The target is a deoxycytidine deaminase from Halobacteria, possibly a single domain of it, and the binder is a 66-residue minibinder.

Target sequence: MSLTTATVALQNVFQSGASVADHLRPHDDESLADDQIQPNGVDLTVDAVFEPVEPGRIDTDGKRVGERRRVDPDPDEDGELLYWLEPGGYVVRYGEVITVPADHVGFVLPRSTLLRNGCTLETAVWDAGYEGRGEGLLQVHHPIEIRPGARVGQFLLSSADHDGGYTGEYQGEHTGDGRDGE

Starting binder: GVSAEERAELMRILQELLRQLNRLMFDYFMEREDIDADDAMAELRKTPEYQALLRRINATINAIFS

The predicted pose of the binder on its target:
């Protein structure tokens, strides 16, 4: 049992966006756009949208994800592609490849503008060692238009030592303590 | 470190704290419709409520990797 919850120092728990950016890359470009890099995270873009079309199943000892289909964007008045999403649940595949380093936890939070438009992106916790293209549950409660490539969420990283007493197991190094990082 | 069962419970707690954070953001943005959403987020980050929730999130993360 940890006894540290009442003693945590008042500091930002999330790493700077510049630091987070070292752990993301666009899946089909050379670098992130500058406006994706924010003070405490990196904005994630929409690469694909999926709609479930078959029921999934959760048993006490097994599971199956139901089939889904890609939602195609439609041209707007100017011929530019646009996702027109009616209320419902969707899966968004992000345009970025995400790596969560050792001793870190990653998070995805919805962009504020998405929330103000009656939608949300389910938060996720991403374990240390994860590498891949992320997906998120987009809950649409009011019709919304989303451009392919638009920023819809923010990826954040936090580490066990960012908030105060750095180097747990190594703090006693000069004394020869050798205590492991608890 | 923590056992596999302890880690699973801590991850569940972390998920719940993130849902609380998402709700805090939603409520604040609806209350502060008078300013741009990005500016509202910047102001929310300065509030005691946001910072208290971040402290709880941080404590949970530290416990996972203890």
């Amino acid at each position: 049992m940890s006894l540290t919850t009442a003693t945590v120092a008042l500091q930002n728990v999330f790493q700077s966006g510049a630091s987070v950016a070292d752990h993301l890359r666009p899946h089909d470009d050379e670098s992130l756009a500058d406006d994706q890099i924010q003070p405490n995270g990196v904005d994630l873009t929409v690469d694909a949208v999926f709609e479930p079309v078959e029921p999934g199943r959760i048993d006490t000892d097994g599971k199956r994800v139901g089939e889904r289909r890609r939602v195609d964007p439609d041209p707007d008045e100017d011929g530019e592609l646009l996702y027109w999403l009616e209320p419902g649940g969707y899966v968004v595949r992000y345009g970025e490849v995400i790596t969560v380093p050792a001793d870190h936890v990653g998070f995805v939070l919805p962009r504020s503008t998405l929330l103000r438009n009656g939608c949300t992106l389910e938060t996720a916790v991403w374990d240390a060692g994860y590498e891949g293209r992320g997906e998120g549950l987009l809950q649409v409660h009011h019709p919304i238009e989303i451009r392919p490539g638009a920023r819809v969420g923010q990826f954040l990283l936090s580490s066990a030592d960012h908030d105060g007493g750095y180097t747990g197991e190594y703090q006693g190094e000069h004394t020869g303590d050798g205590r492991d990082g608890e | 470190g923590v056992s596999a069962e302890e880690r699973a419970e801590l991850m569940r707690i972390l998920q719940e704290l993130l849902r609380q954070l998402n709700r805090l953001m939603f409520d604040y943005f609806m209350e502060r419709e008078d300013i741009d959403a990005d500016d509202a987020m910047a102001e929310l980050r300065k509030t005691p409520e946001y910072q208290a929730l971040l402290r709880r999130i941080n404590a949970t993360i530290n416990a996972i990797f203890s």

The site centres on a largely hydrophobic stretch of the target, including V105, F107, L109, L115 and V125, with acidic E122 and D127 alongside. The binder's first helix lies along it, while its third reaches target L10, V13 and F14. All structures and effects described here come from a prediction model and may not reflect real binding. Each candidate is compared with the incumbent, the best design so far.

## Candidate 1: Q15E

Binder Q15, in the first helix, rests against target V125. With Q15E, predicted affinity is essentially unchanged. The binder repositions, but the similarly sized glutamate still meets V125, suggesting that a charge is tolerated here.

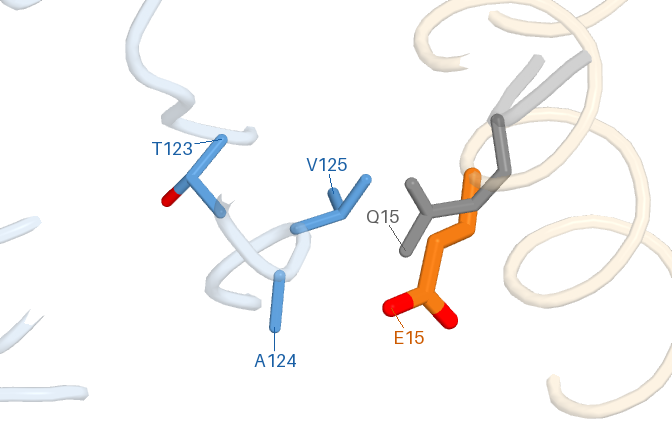
Q15E near target T123, A124 and V125, with the old side chain gray, the new one orange and target residues blue. Each close-up shows one of several predicted models, with close polar atoms joined by dashes; the text goes by what most predictions agree on, which may be fewer bonds.

## Candidate 2: R7V

Binder R7, early in the first helix, forms a salt bridge with target D127. R7V is a poorer predicted binder. The model cannot place it reliably, probably because short, neutral valine cannot supply that charge pair.

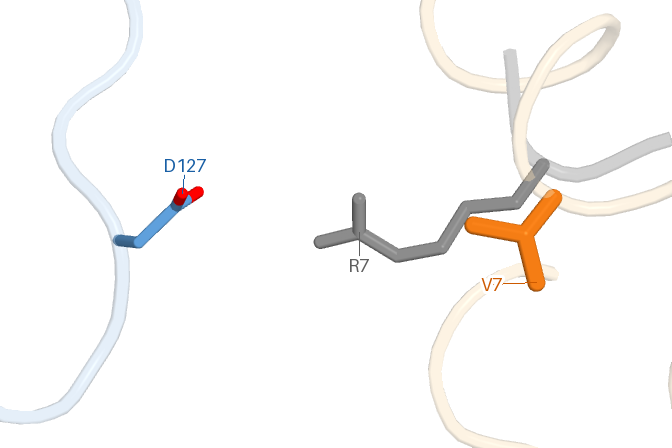
R7V beside target D127.

## Candidate 3: A59F

In the third helix, binder A59 has no consistent contact with the target. A59F ranks about level. The phenylalanine finds no lasting partner either, so its extra surface apparently goes unused.

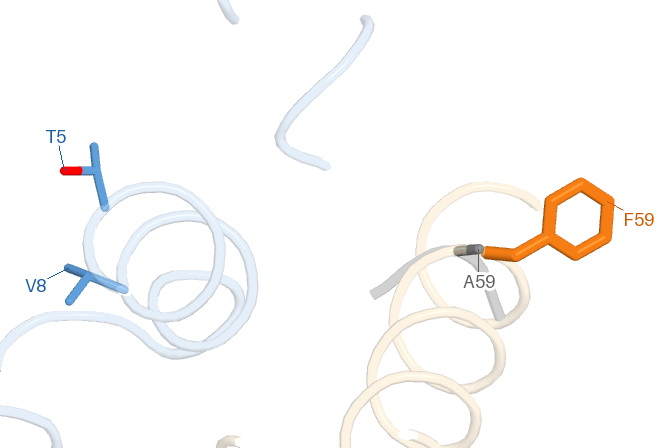
A59F with target T5 and V8.

## Candidate 4: R55K

Binder R55, also in the third helix, leans on target L10. After R55K, predicted affinity holds steady. The binder moves and lysine makes no regular contact, so the L10 contact seems dispensable.

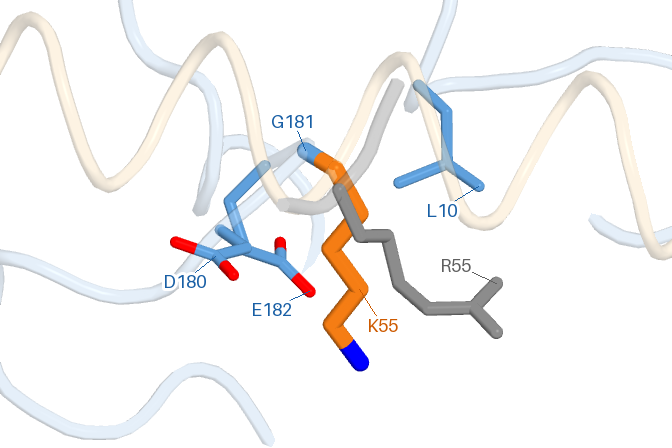
R55K with target L10 and D180 to E182, the old binder overlaid on the new pose.

## Candidate 5: R19I and S66M

Binder R19 in the first helix pairs with target E122, while terminal S66 has no stable partner. Together, R19I and S66M perform much like the incumbent in silico. Neither new residue engages the target consistently, hinting that this salt bridge contributes little.

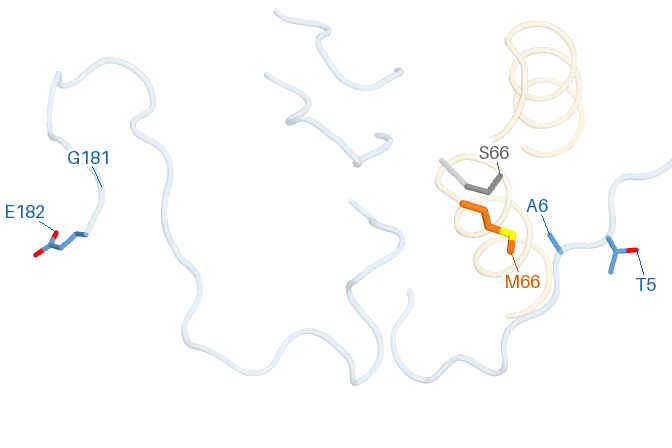
S66M with target T5, A6, G181 and E182.

## Candidate 6: R19K

R19K keeps the positive charge that pairs with target E122. The ranking hardly moves. In an altered pose, lysine only grazes E122, further evidence that the R19 bridge is expendable.

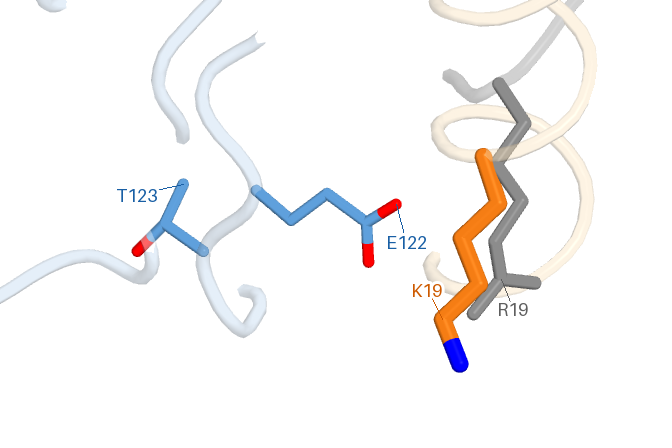
R19K near target E122 and T123.

## Candidate 7: L54F

Binder L54, in the third helix, nestles against target V13 and F14. With L54F, predicted affinity decreases. No dependable pose emerges; the rigid ring may be too large for the space leucine fills.

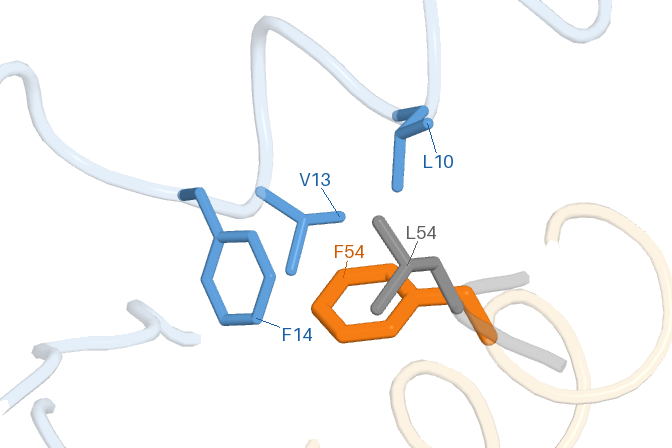
L54F among target L10, V13 and F14.

## Candidate 8: L14F and F26M

In the first helix, binder L14 contacts target F107 and V125, and binder F26 contacts target L115. The combination of L14F and F26M underperforms in silico, and its placement is uncertain. Crowding at binder position 14 is plausible, but either change could be responsible.

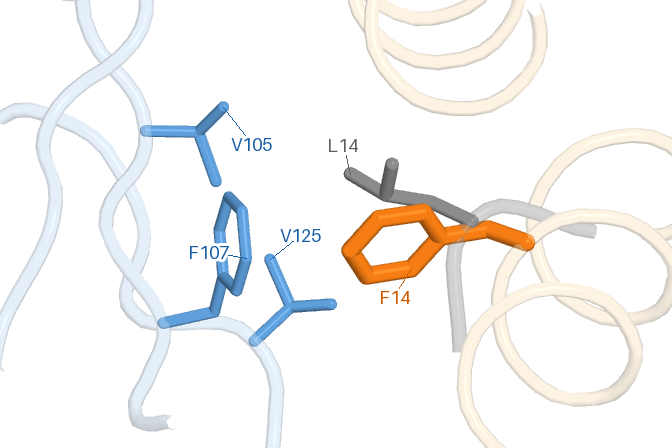
L14F with target V105, F107 and V125.

## Candidate 9: F26L

F26L alone alters the binder residue lying against target L115. Predicted affinity stays about the same. Leucine keeps the contact as the binder adjusts, so an aromatic ring appears unnecessary.

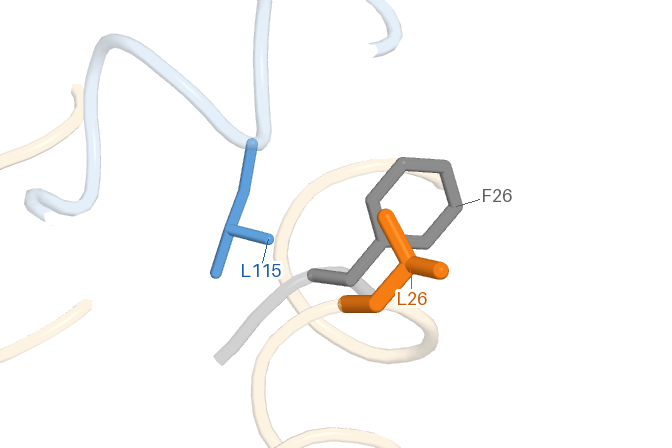
F26L beside target L115.

## Candidate 10: F29M

Binder F29, late in the first helix, touches target S112 and L115, and hydrogen-bonds through its backbone to target R116. With F29M, predicted affinity rises sharply, and this becomes the incumbent.

Methionine keeps the L115 contact and the hydrogen bond, and now lies against R116 instead of S112. The binder resettles: its Q15 bonds to the backbone of target V125, and its F26 and Q51 reach target G118 and T7, respectively. A flexible side chain probably permits a seating that the ring hindered.

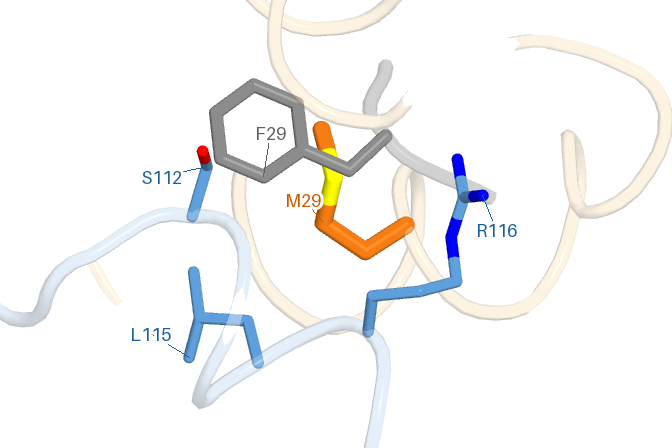
F29M with target S112, L115 and R116.

## Candidate 11: Q15W

In the new incumbent, binder Q15 touches target V125 and hydrogen-bonds to the backbone of T123 and V125. Q15W ranks far worse. Tryptophan contacts target A124 and V125 without those bonds, and binder M11 loses V125. Since the smaller glutamate was tolerated earlier, bulk is a likely problem.

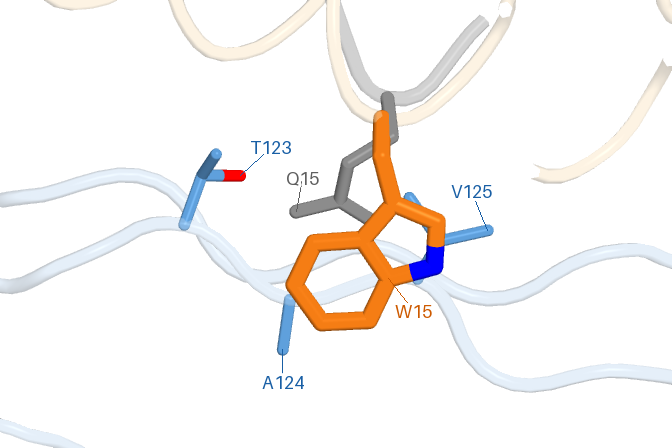
Q15W against target T123, A124 and V125.

## Candidate 12: I57D

Binder I57, in the third helix, only brushes target V13. Predicted affinity falls steeply with I57D, and the model finds no trustworthy arrangement. So light a contact does not explain this; aspartate may bury a charge or destabilize the helix.

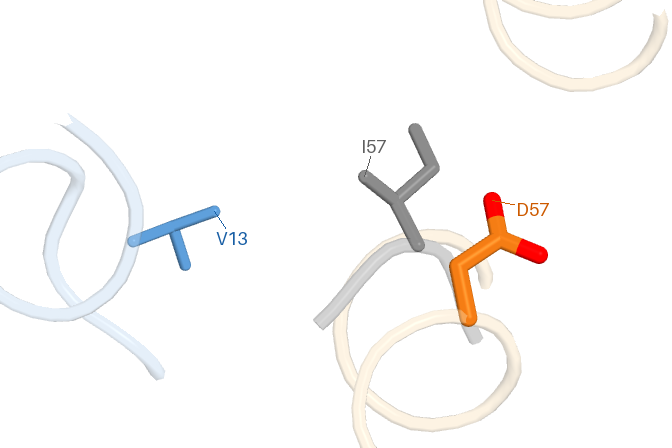
I57D near target V13, with the variant overlaid on the earlier design's pose.

## Candidate 13: M25Q and L54A

Binder M25 in the first helix meets target L115, while binder L54 now sits against target V8, L10 and V13. M25Q with L54A is a much poorer predicted binder. The binder is displaced, glutamine merely skims target L109, P110 and L115, and alanine retains only V13. Both changes shed hydrophobic contact, so either or both may be to blame.

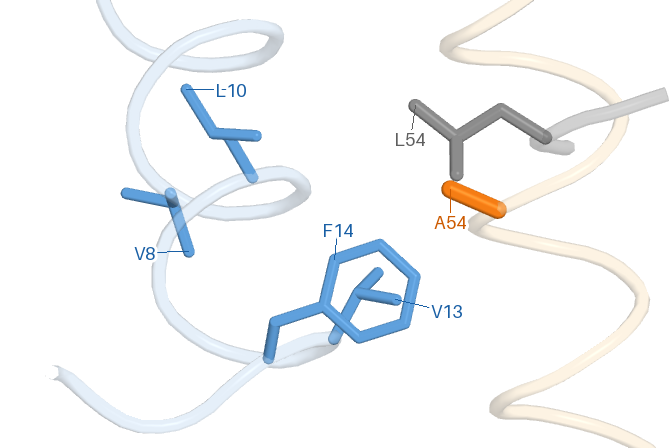
L54A with target V8, L10, V13 and F14.

## Candidate 14: N22R and M30Q

In the first helix, binder N22 touches target P110 and T123, and binder M30 touches target R116. With N22R and M30Q, predicted affinity increases, and both are carried forward.

Arginine stays against P110, forms a salt bridge with target E122 and hydrogen-bonds to the target backbone at V108. Glutamine bonds to the target backbone at L115. These polar links plausibly outweigh the loss of binder Q15's hydrogen bonds, though neither change is tested alone.

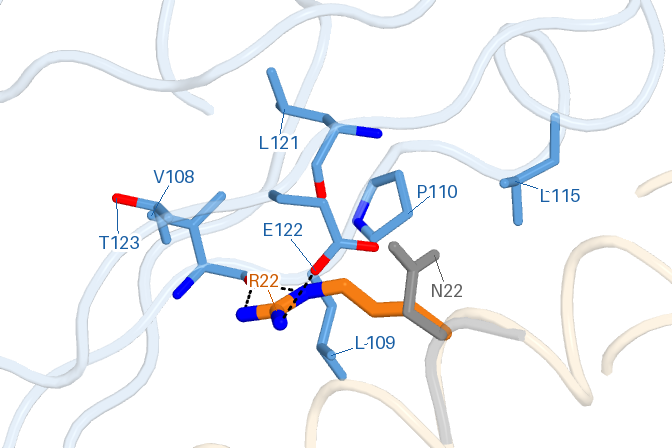
N22R with target V108, P110, E122 and T123.

## Candidate 15: A37P

Binder A37, in the second helix, contacts target S112 and R116. A37P leaves the ranking much as it was, so the incumbent stays. Proline keeps those contacts and adds target T113; its compact ring seems to fit without clear benefit.

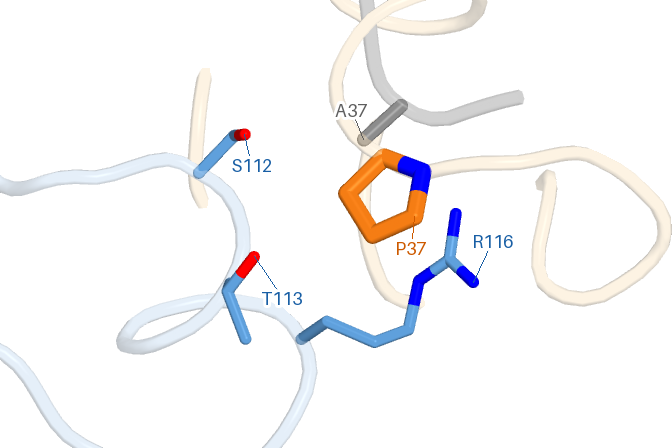
A37P with target S112, T113 and R116.

## Candidate 16: L18Q

Midway along the first helix, binder L18 lies against target F107. L18Q outperforms the incumbent in silico and replaces it.

Glutamine keeps F107, adds target V125 and hydrogen-bonds to the target backbone at V108 and T123, while binder R22 gives up its V108 bond. Binder L14 also gains target V105 and F107. The amide probably satisfies backbone groups that leucine cannot, even amid hydrophobic neighbours.

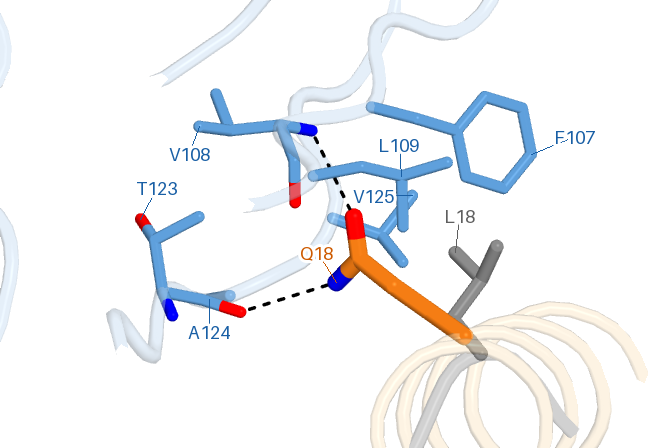
L18Q with target F107, V108, T123 and V125.

## Candidate 17: I35V and A37Q

Binder I35, in a loop, hydrogen-bonds through its backbone to target R116, and binder A37 touches target S112. Combining I35V and A37Q lowers predicted affinity greatly and leaves the pose unresolved. Glutamine may crowd a spot that accepts compact proline, or valine may disturb the loop; the effects cannot be separated.

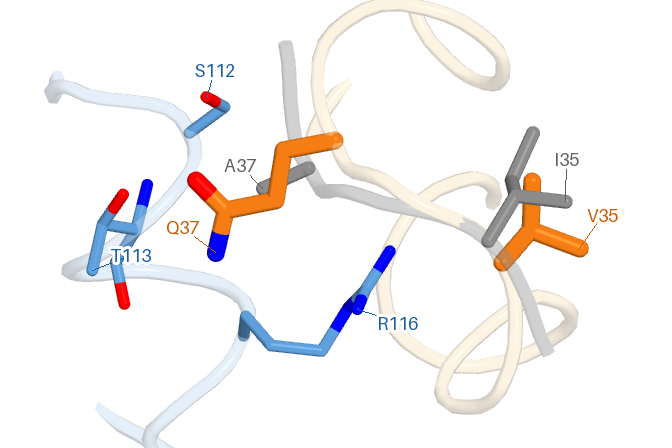
I35V and A37Q near target S112, T113 and R116, with the variant overlaid on the earlier design's pose.

## What the predictions favor

The best design is candidate 16, carrying L18Q, N22R, F29M and M30Q. It ranks far better than the start, and its interface is predicted with confidence.

Final binder: GVSAEERAELMRILQELQRQLRRLMFDYMQEREDIDADDAMAELRKTPEYQALLRRINATINAIFS

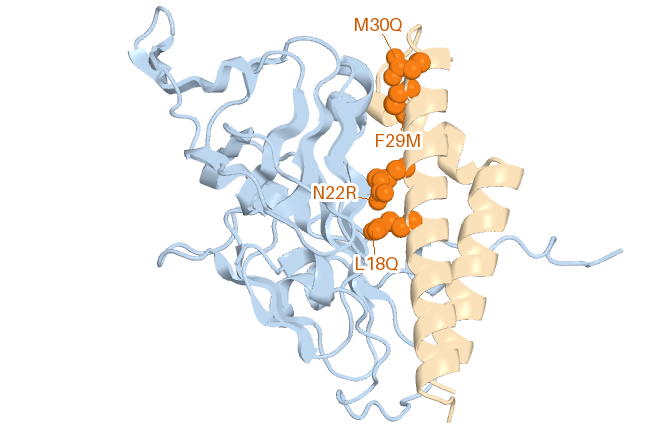
The final complex, with the target pale blue, the binder pale orange and side chains that differ from the start as orange spheres.

The predictions favor a first helix that combines hydrophobic contact with well-placed polar groups. Flexible methionine suits binder position 29 beside target L115, and glutamine at 18 reaches the target backbone at V108 and T123. Binder R22 and Q30 are favored as a pair, engaging target E122 and the L115 backbone. Binder R7 appears important opposite target D127.

Moderately sized hydrophobic residues at binder positions 14, 25, 54 and 57 cover the target around F107, L115 and V13, although the evidence for 14 and 25 comes from paired changes. Binder positions 19, 55 and 59 look tolerant, and leucine can stand in at 26. The predictions argue against large rings at 15, 29 and 54, aspartate at 57, removing the charge at 7, and combining valine at 35 with glutamine at 37.